# Minibinder variants against a DUF86 domain-containing protein

The target is a DUF86 domain-containing protein from Bacteroidales, possibly a single domain of it.

Target sequence: MRQVNPEKESIYYIQQWSKEINCADDFLASMDKVMVFNACVMRLQVIGEQVGKLLSLQPSPLSEYKEIPWLAIYDMRNLISHEYSNVDEQIVFTTIKNDLIELDKVITVLLNKYL

Starting binder: SEAWRERGLRILSRFLRETGEVLAREYPLIEAGAVSEATAEIFRESAREVLEFARELMRALGIDPD

Predicted starting complex, target first:
């Protein structure tokens, strides 16, 4: 029976994948890169909606993490849904490459505690 | 108050539509062997997370997610 830890494998592959991506156009370099990009976009959409829910709590638990630009992350889901802009793609690229794993961890903890 | 339920239904509807569109585009590529298994697994993992979020929204709205 095959035992797989998808979360650990996903993190390693996203990190390896991001080393080959140096600009937004690199997402189109192969079907593999496009599919990983779309997978990360789905994760960002979930994160953005969950940030919106946490922002609406009174008091919001996101106030403990003042260094994270929560409103910008929340607004990013609108950019993703509207598709095309070089600026939009760069923001998505930067978030995927630099922040996605940490954001996923923080949001998962907060959702378990507050939602 | 009542705005919360309406917002939740809007979020759920958006997730179902957007998830369906992505899955419809990407699963044929997996089935055709057009991507590596490592890539396919990353996509499946993200799809599972989106679907789990949709199920949590259903439960919060009083909808049976099965």
């Amino acid at each position: 029976m095959r035992q797989v830890n998808p979360e650990k494998e996903s993190i390693y592959y996203i990190q390896q994948w991001s080393k080959e991506i140096n600009c937004a156009d690199d997402f189109l370099a192969s079907m593999d890169k496009v599919m990983v990009f779309n997978a990360c976009v789905m994760r960002l959409q979930v994160i953005g909606e969950q940030v919106g829910k946490l922002l609406s709590l009174q008091p919001s638990p996101l106030s403990e993490y003042k260094e994270i630009p929560w409103l910008a992350i929340y607004d990013m889901r609108n950019l993703i849904s509207h598709e095309y802009s070089n600026v939009d793609e760069q923001i998505v690229f930067t978030t995927i490459k630099n922040d996605l794993i940490e954001l996923d961890k923080v949001i998962t903890v907060l959702l378990n505690k507050y939602l | 108050s009542e705005a919360w339920r309406e917002r939740g239904l809007r979020i759920l509807s958006r997730f179902l539509r957007e998830t369906g569109e992505v899955l419809a585009r990407e699963y044929p590529l997996i089935e055709a062997g057009a991507v590596s298994e490592a890539t396919a697994e990353i996509f499946r993992e993200s799809a599972r997370e989106v679907l789990e979020f949709a199920r949590e929204l259903m439960r919060a709205l009083g909808i049976d997610p099965d």

Every structure and binding outcome here comes from computation rather than experiment.

## The first helix at target Met35 and Asn38

Step 1 introduces Glu26Gly into the binder, and predicted affinity falls sharply. Glu26, on the first helix, rests against target Met35 and hydrogen bonds to target Asn38. Glycine has no side chain for either job, which may explain the loss in this background, though the variant cannot be placed reliably on the target.

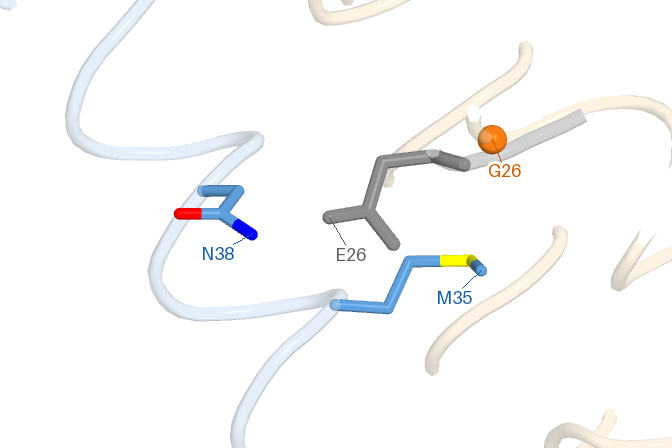
Glu26Gly overlaid on the earlier pose, with the old side chain gray, the new residue orange, and target Met35 and Asn38 blue. Here and below, any dashes link polar atoms that lie close in one sampled model; the text follows the consensus of the predictions, so the two can differ.

In step 2, Glu26His is predicted to be strongly unfavorable for binding. There is no dependable pose to inspect, but a rigid, mostly neutral ring probably cannot reproduce glutamate's fit against target Met35 and Asn38.

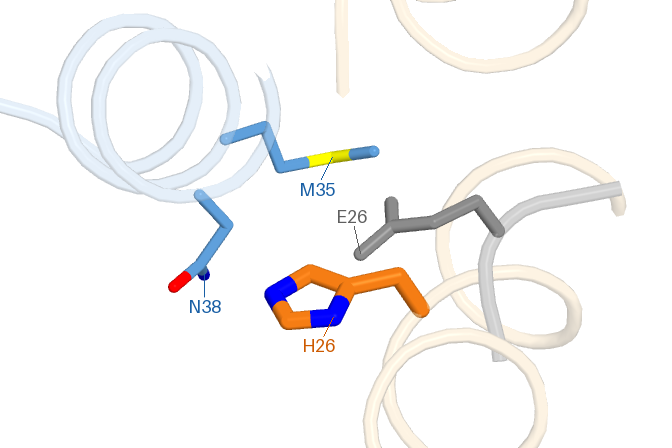
Glu26His beside target Met35 and Asn38.

## The second helix and the turn leading into it

The Ile42Ala variant of step 3 shows much poorer predicted binding. Ile42, on the binder's second helix, lies against target Tyr13 and Val36. Alanine is probably too short to cover that hydrophobic patch, although its placement is uncertain.

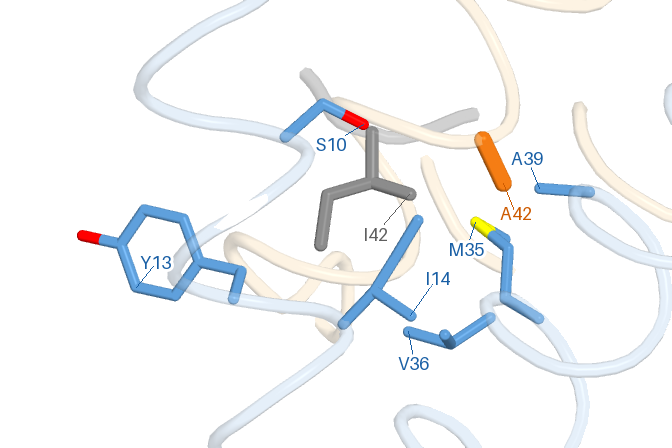
Ile42Ala overlaid on the earlier pose, near target Tyr13 and Val36.

With Glu45Trp in step 4, computed affinity drops. Binder Glu45 touches target Pro6 and Ser10, and hydrogen bonds to Ser10 and the Glu7 backbone. The variant has no trustworthy pose, but a bulky indole plausibly suits this polar spot poorly.

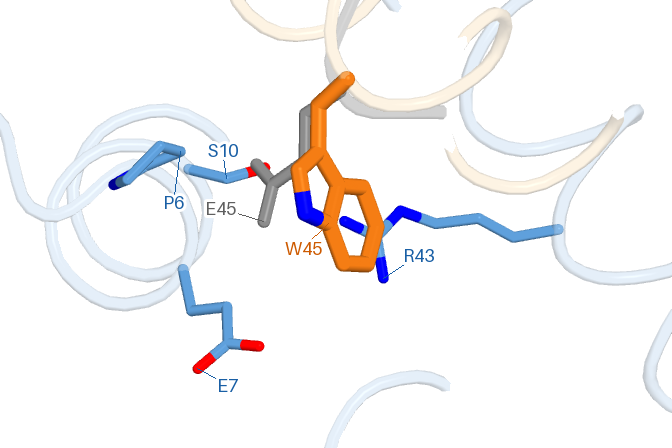
Glu45Trp overlaid on the earlier pose, near target Pro6, Glu7, Ser10 and Arg43.

Step 5, Ile30Met, is strongly unfavorable for modelled binding. Ile30 sits late in the binder's first helix, against target Met35. Methionine is also hydrophobic, so isoleucine's compact, branched shape may be what matters, though the variant's contacts are unresolved.

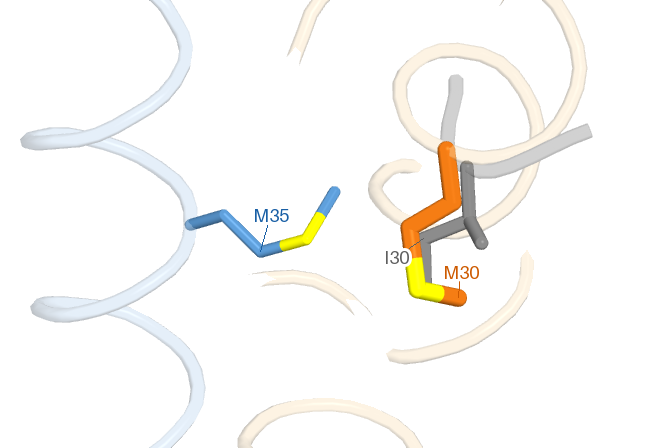
Ile30Met overlaid on the earlier pose, beside target Met35.

In step 6, the Ala47Leu variant shows poorer predicted binding. Ala47, on the binder's second helix, only grazes target Met42. Leucine may need more room than is available, but the model is too uncertain to confirm crowding.

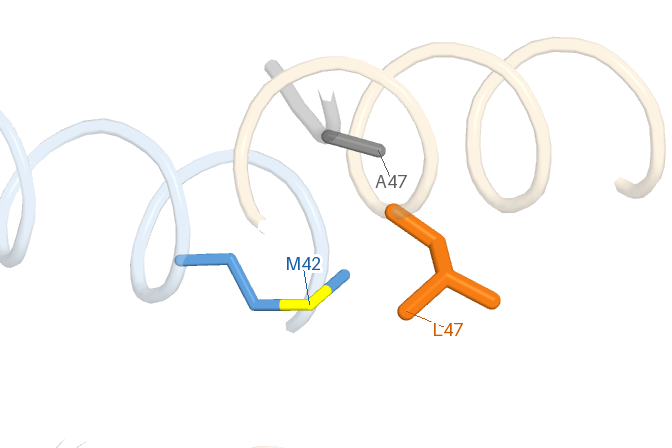
Ala47Leu beside target Met42.

With Ile42Gly in step 7, expected affinity falls steeply, and no reliable pose emerges. Like alanine, glycine removes the bulk that meets target Tyr13 and Val36, and it may also loosen the helix.

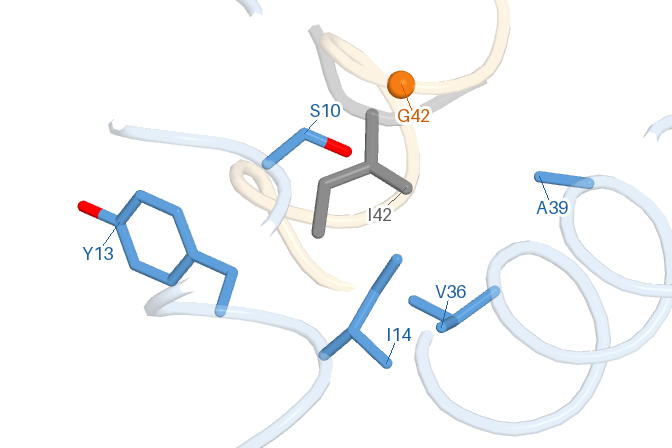
Ile42Gly overlaid on the earlier pose, near target Tyr13 and Val36.

Step 8, Ser36Lys, is predicted to be highly unfavorable. Ser36, in the loop between the binder's helices, hydrogen bonds to target Asp32 through both backbone and side chain. Lysine offers a complementary charge but probably cannot keep that close geometry, and where it ends up is unclear.

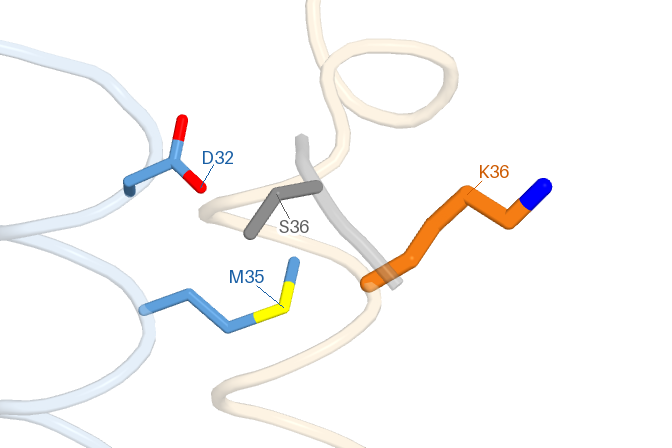
Ser36Lys overlaid on the earlier pose, near target Asp32 and Met35.

## Around target Arg43 and Asn38

The Ser46Glu variant of step 9 shows far poorer computed binding. Ser46, on the binder's second helix, tucks against target Ala39 and hydrogen bonds to target Arg43. Glutamate could pair with arginine in principle, but the space is probably too tight. The variant gives no convincing pose, and the starting binder remains the current lead.

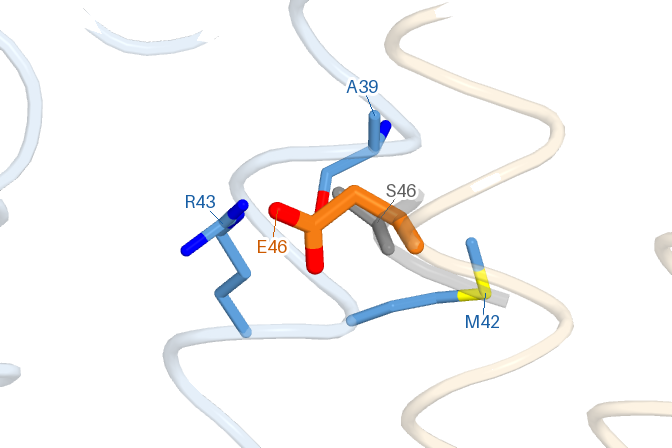
Ser46Glu overlaid on the earlier pose, near target Ala39, Met42 and Arg43.

With Glu45Ser in step 10, predicted affinity rises. Serine gives up the packing against target Pro6 and Ser10 and the bond to the Glu7 backbone, but keeps a hydrogen bond to Ser10 and adds one to target Arg43. Taken with the tryptophan result, this suggests that a small polar group fits best between these partners. Ser45 is carried forward.

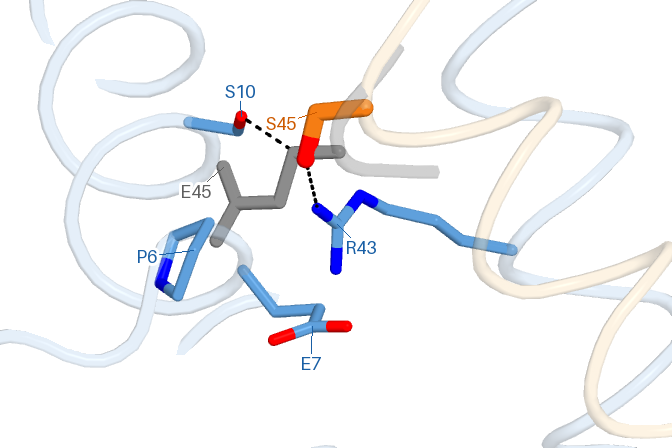
Glu45Ser among target Pro6, Glu7, Ser10 and Arg43.

In step 11, Glu26Ile is strongly unfavorable for predicted binding, so the current lead keeps Glu26. Isoleucine might suit target Met35, but its side chain cannot hydrogen bond to target Asn38. As with glycine and histidine, the pose is unreliable, and glutamate's particular fit seems to matter in this background.

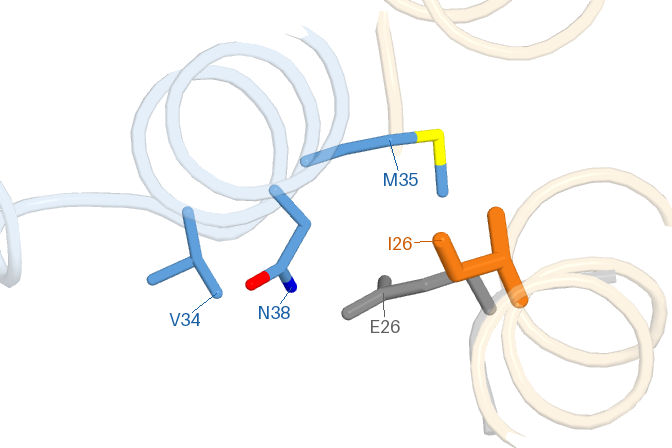
Glu26Ile overlaid on the earlier pose, near target Val34, Met35 and Asn38.

## The edge near target Pro6

The Glu52Arg variant of step 12 shows better modelled binding and becomes the current lead. Glu52, on the binder's second helix, has no stable target contact, whereas arginine reaches target Pro6. The salt bridge from binder Glu49 to target Arg43 disappears, so the added packing, perhaps helped by positive charge near target Glu7, appears to outweigh it.

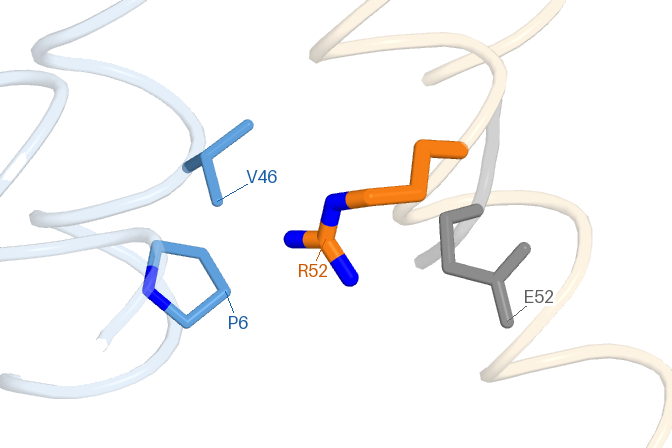
Glu52Arg with target Pro6 and Val46.

With Arg52Ala in step 13, computed affinity falls. Alanine loses the contact with target Pro6. Elsewhere, binder Arg25 leaves target Tyr84, and binder Ser45 loses its backbone hydrogen bond to target Arg43. Arginine therefore seems to contribute something beyond the removal of glutamate, and it stays.

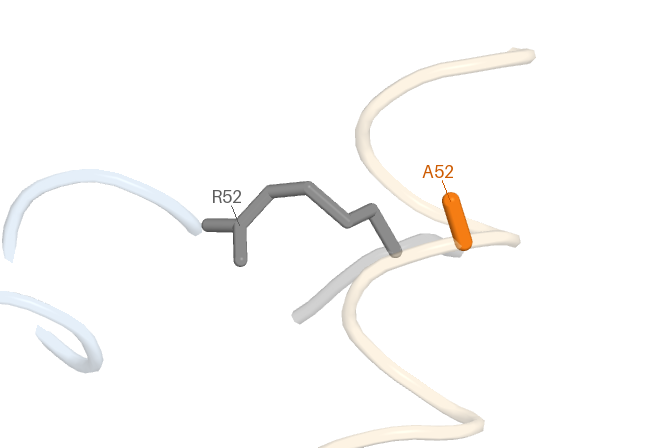
Arg52Ala, with the earlier binder overlaid on the new pose and no target residue near enough to draw.

## Beside target Asp32

Step 14, Thr39Ala, is predicted to favor binding. Thr39, early in the binder's second helix, hydrogen bonds to target Asp32 and sits against both Asp32 and Met35. Alanine keeps only the packing with Asp32, and binder Arg25 loses its packing with target Tyr84. These contacts do not explain the gain, although alanine's greater helix propensity might. Ala39 joins the current lead.

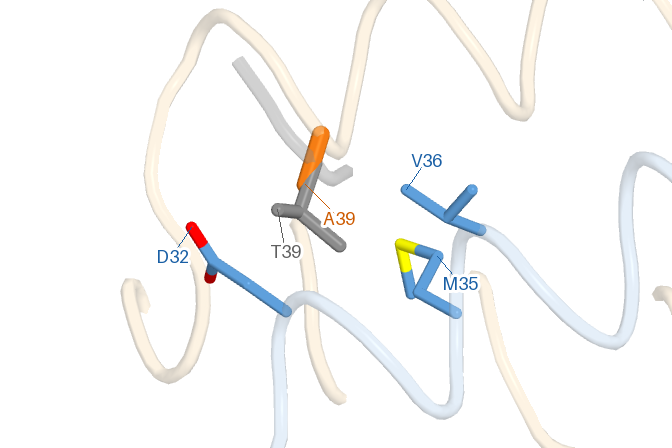
Thr39Ala beside target Asp32, Met35 and Val36.

## The first helix and the target loop

In step 15, the Arg25Ile variant shows poorer predicted binding. Arg25, on the binder's first helix, only brushes target Asn38, Glu83 and Tyr84. Isoleucine settles against Tyr84, and binder Glu18 gains contact with target Ser81, so the contacts alone do not account for the loss. A flexible, positive side chain may be better suited near the acidic Glu83. Arg25 is retained.

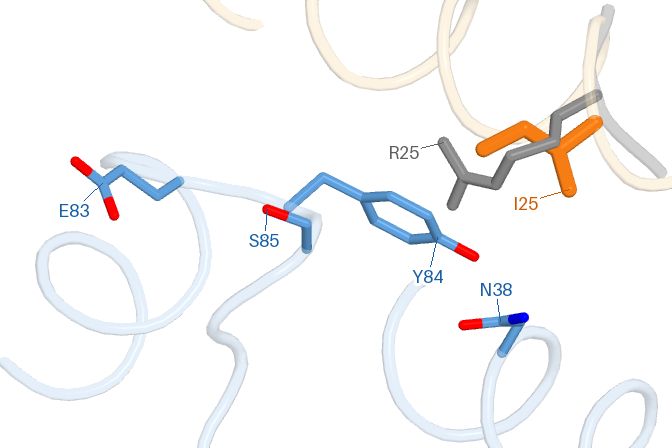
Arg25Ile with target Asn38, Glu83, Tyr84 and Ser85.

Step 16 introduces Glu18Asn, Glu26Gly and Leu51Asp together, and predicted affinity rises, so all three are kept. Binder Glu18 hydrogen bonds to target Gln45, whereas Asn18 bonds to target Asn78 and the Arg77 backbone. Gly26 gives up glutamate's packing and hydrogen bond, and only skims target Met35 and Asn38. Position 51, on the binder's second helix, has no lasting target contact before or after.

Elsewhere, binder Thr19, Glu21 and Leu23 gain packing against target Gln45, Ile80 and Met42, respectively. Binder Val35 loses contact with target Asp32, and binder Phe43 with target Ala39. The first helix may be settling differently, which could explain why Glu26Gly is tolerated here despite its large predicted cost in step 1. No single mutation can take the credit.

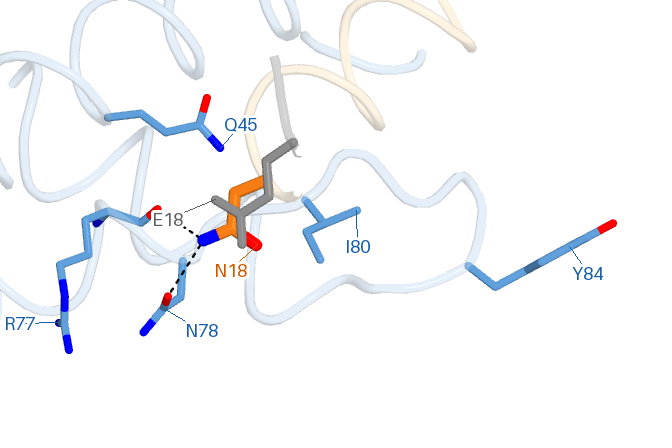
Glu18Asn with target Gln45, Arg77, Asn78, Ile80 and Tyr84.

## The whole interface

The best design of the series carries Glu18Asn, Glu26Gly, Thr39Ala, Glu45Ser, Leu51Asp and Glu52Arg. It is predicted to bind far better than the start, with a confidently modelled interface.

Final binder: SEAWRERGLRILSRFLRNTGEVLARGYPLIEAGAVSEAAAEIFRSSAREVDRFARELMRALGIDPD

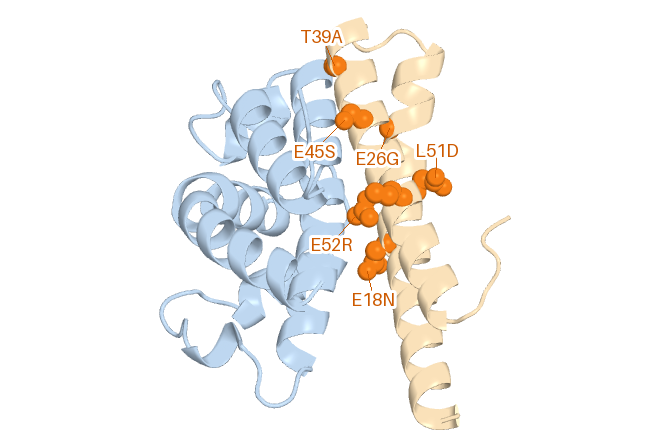
The final complex, with the target pale blue, the binder pale orange and side chains that differ from the start as orange spheres.

The predictions favor hydrophobic cover for the target's methionines. Binder Leu29, Ile30, Val35 and Phe43 gather around target Met35, while binder Val22, Leu23 and Val50 meet target Met42. Isoleucine is preferred at binder positions 30 and 42, the latter now lying against target Trp17 and Val36. Binder Phe15 and Phe53 cover target Val46, and binder Arg14 and Glu56 form salt bridges with target Glu49 and Lys53, though these four positions are untested.

Around that core, the models favor small binder residues: serine at 36 and alanine at 39 beside target Asp32, and serines at 45 and 46 for target Arg43. Arginine is preferred at the edges, where binder Arg52 reaches target Pro6 and Glu7, and binder Arg25 hydrogen bonds to target His82 and the Ser81 backbone.

The predictions argue against adding bulk at binder positions 36, 45, 46 and 47, or trimming the side chains at 42 and 52. They also disfavor replacing Glu26 on its own: glycine there is supported only alongside Asn18 and Asp51 in the final background.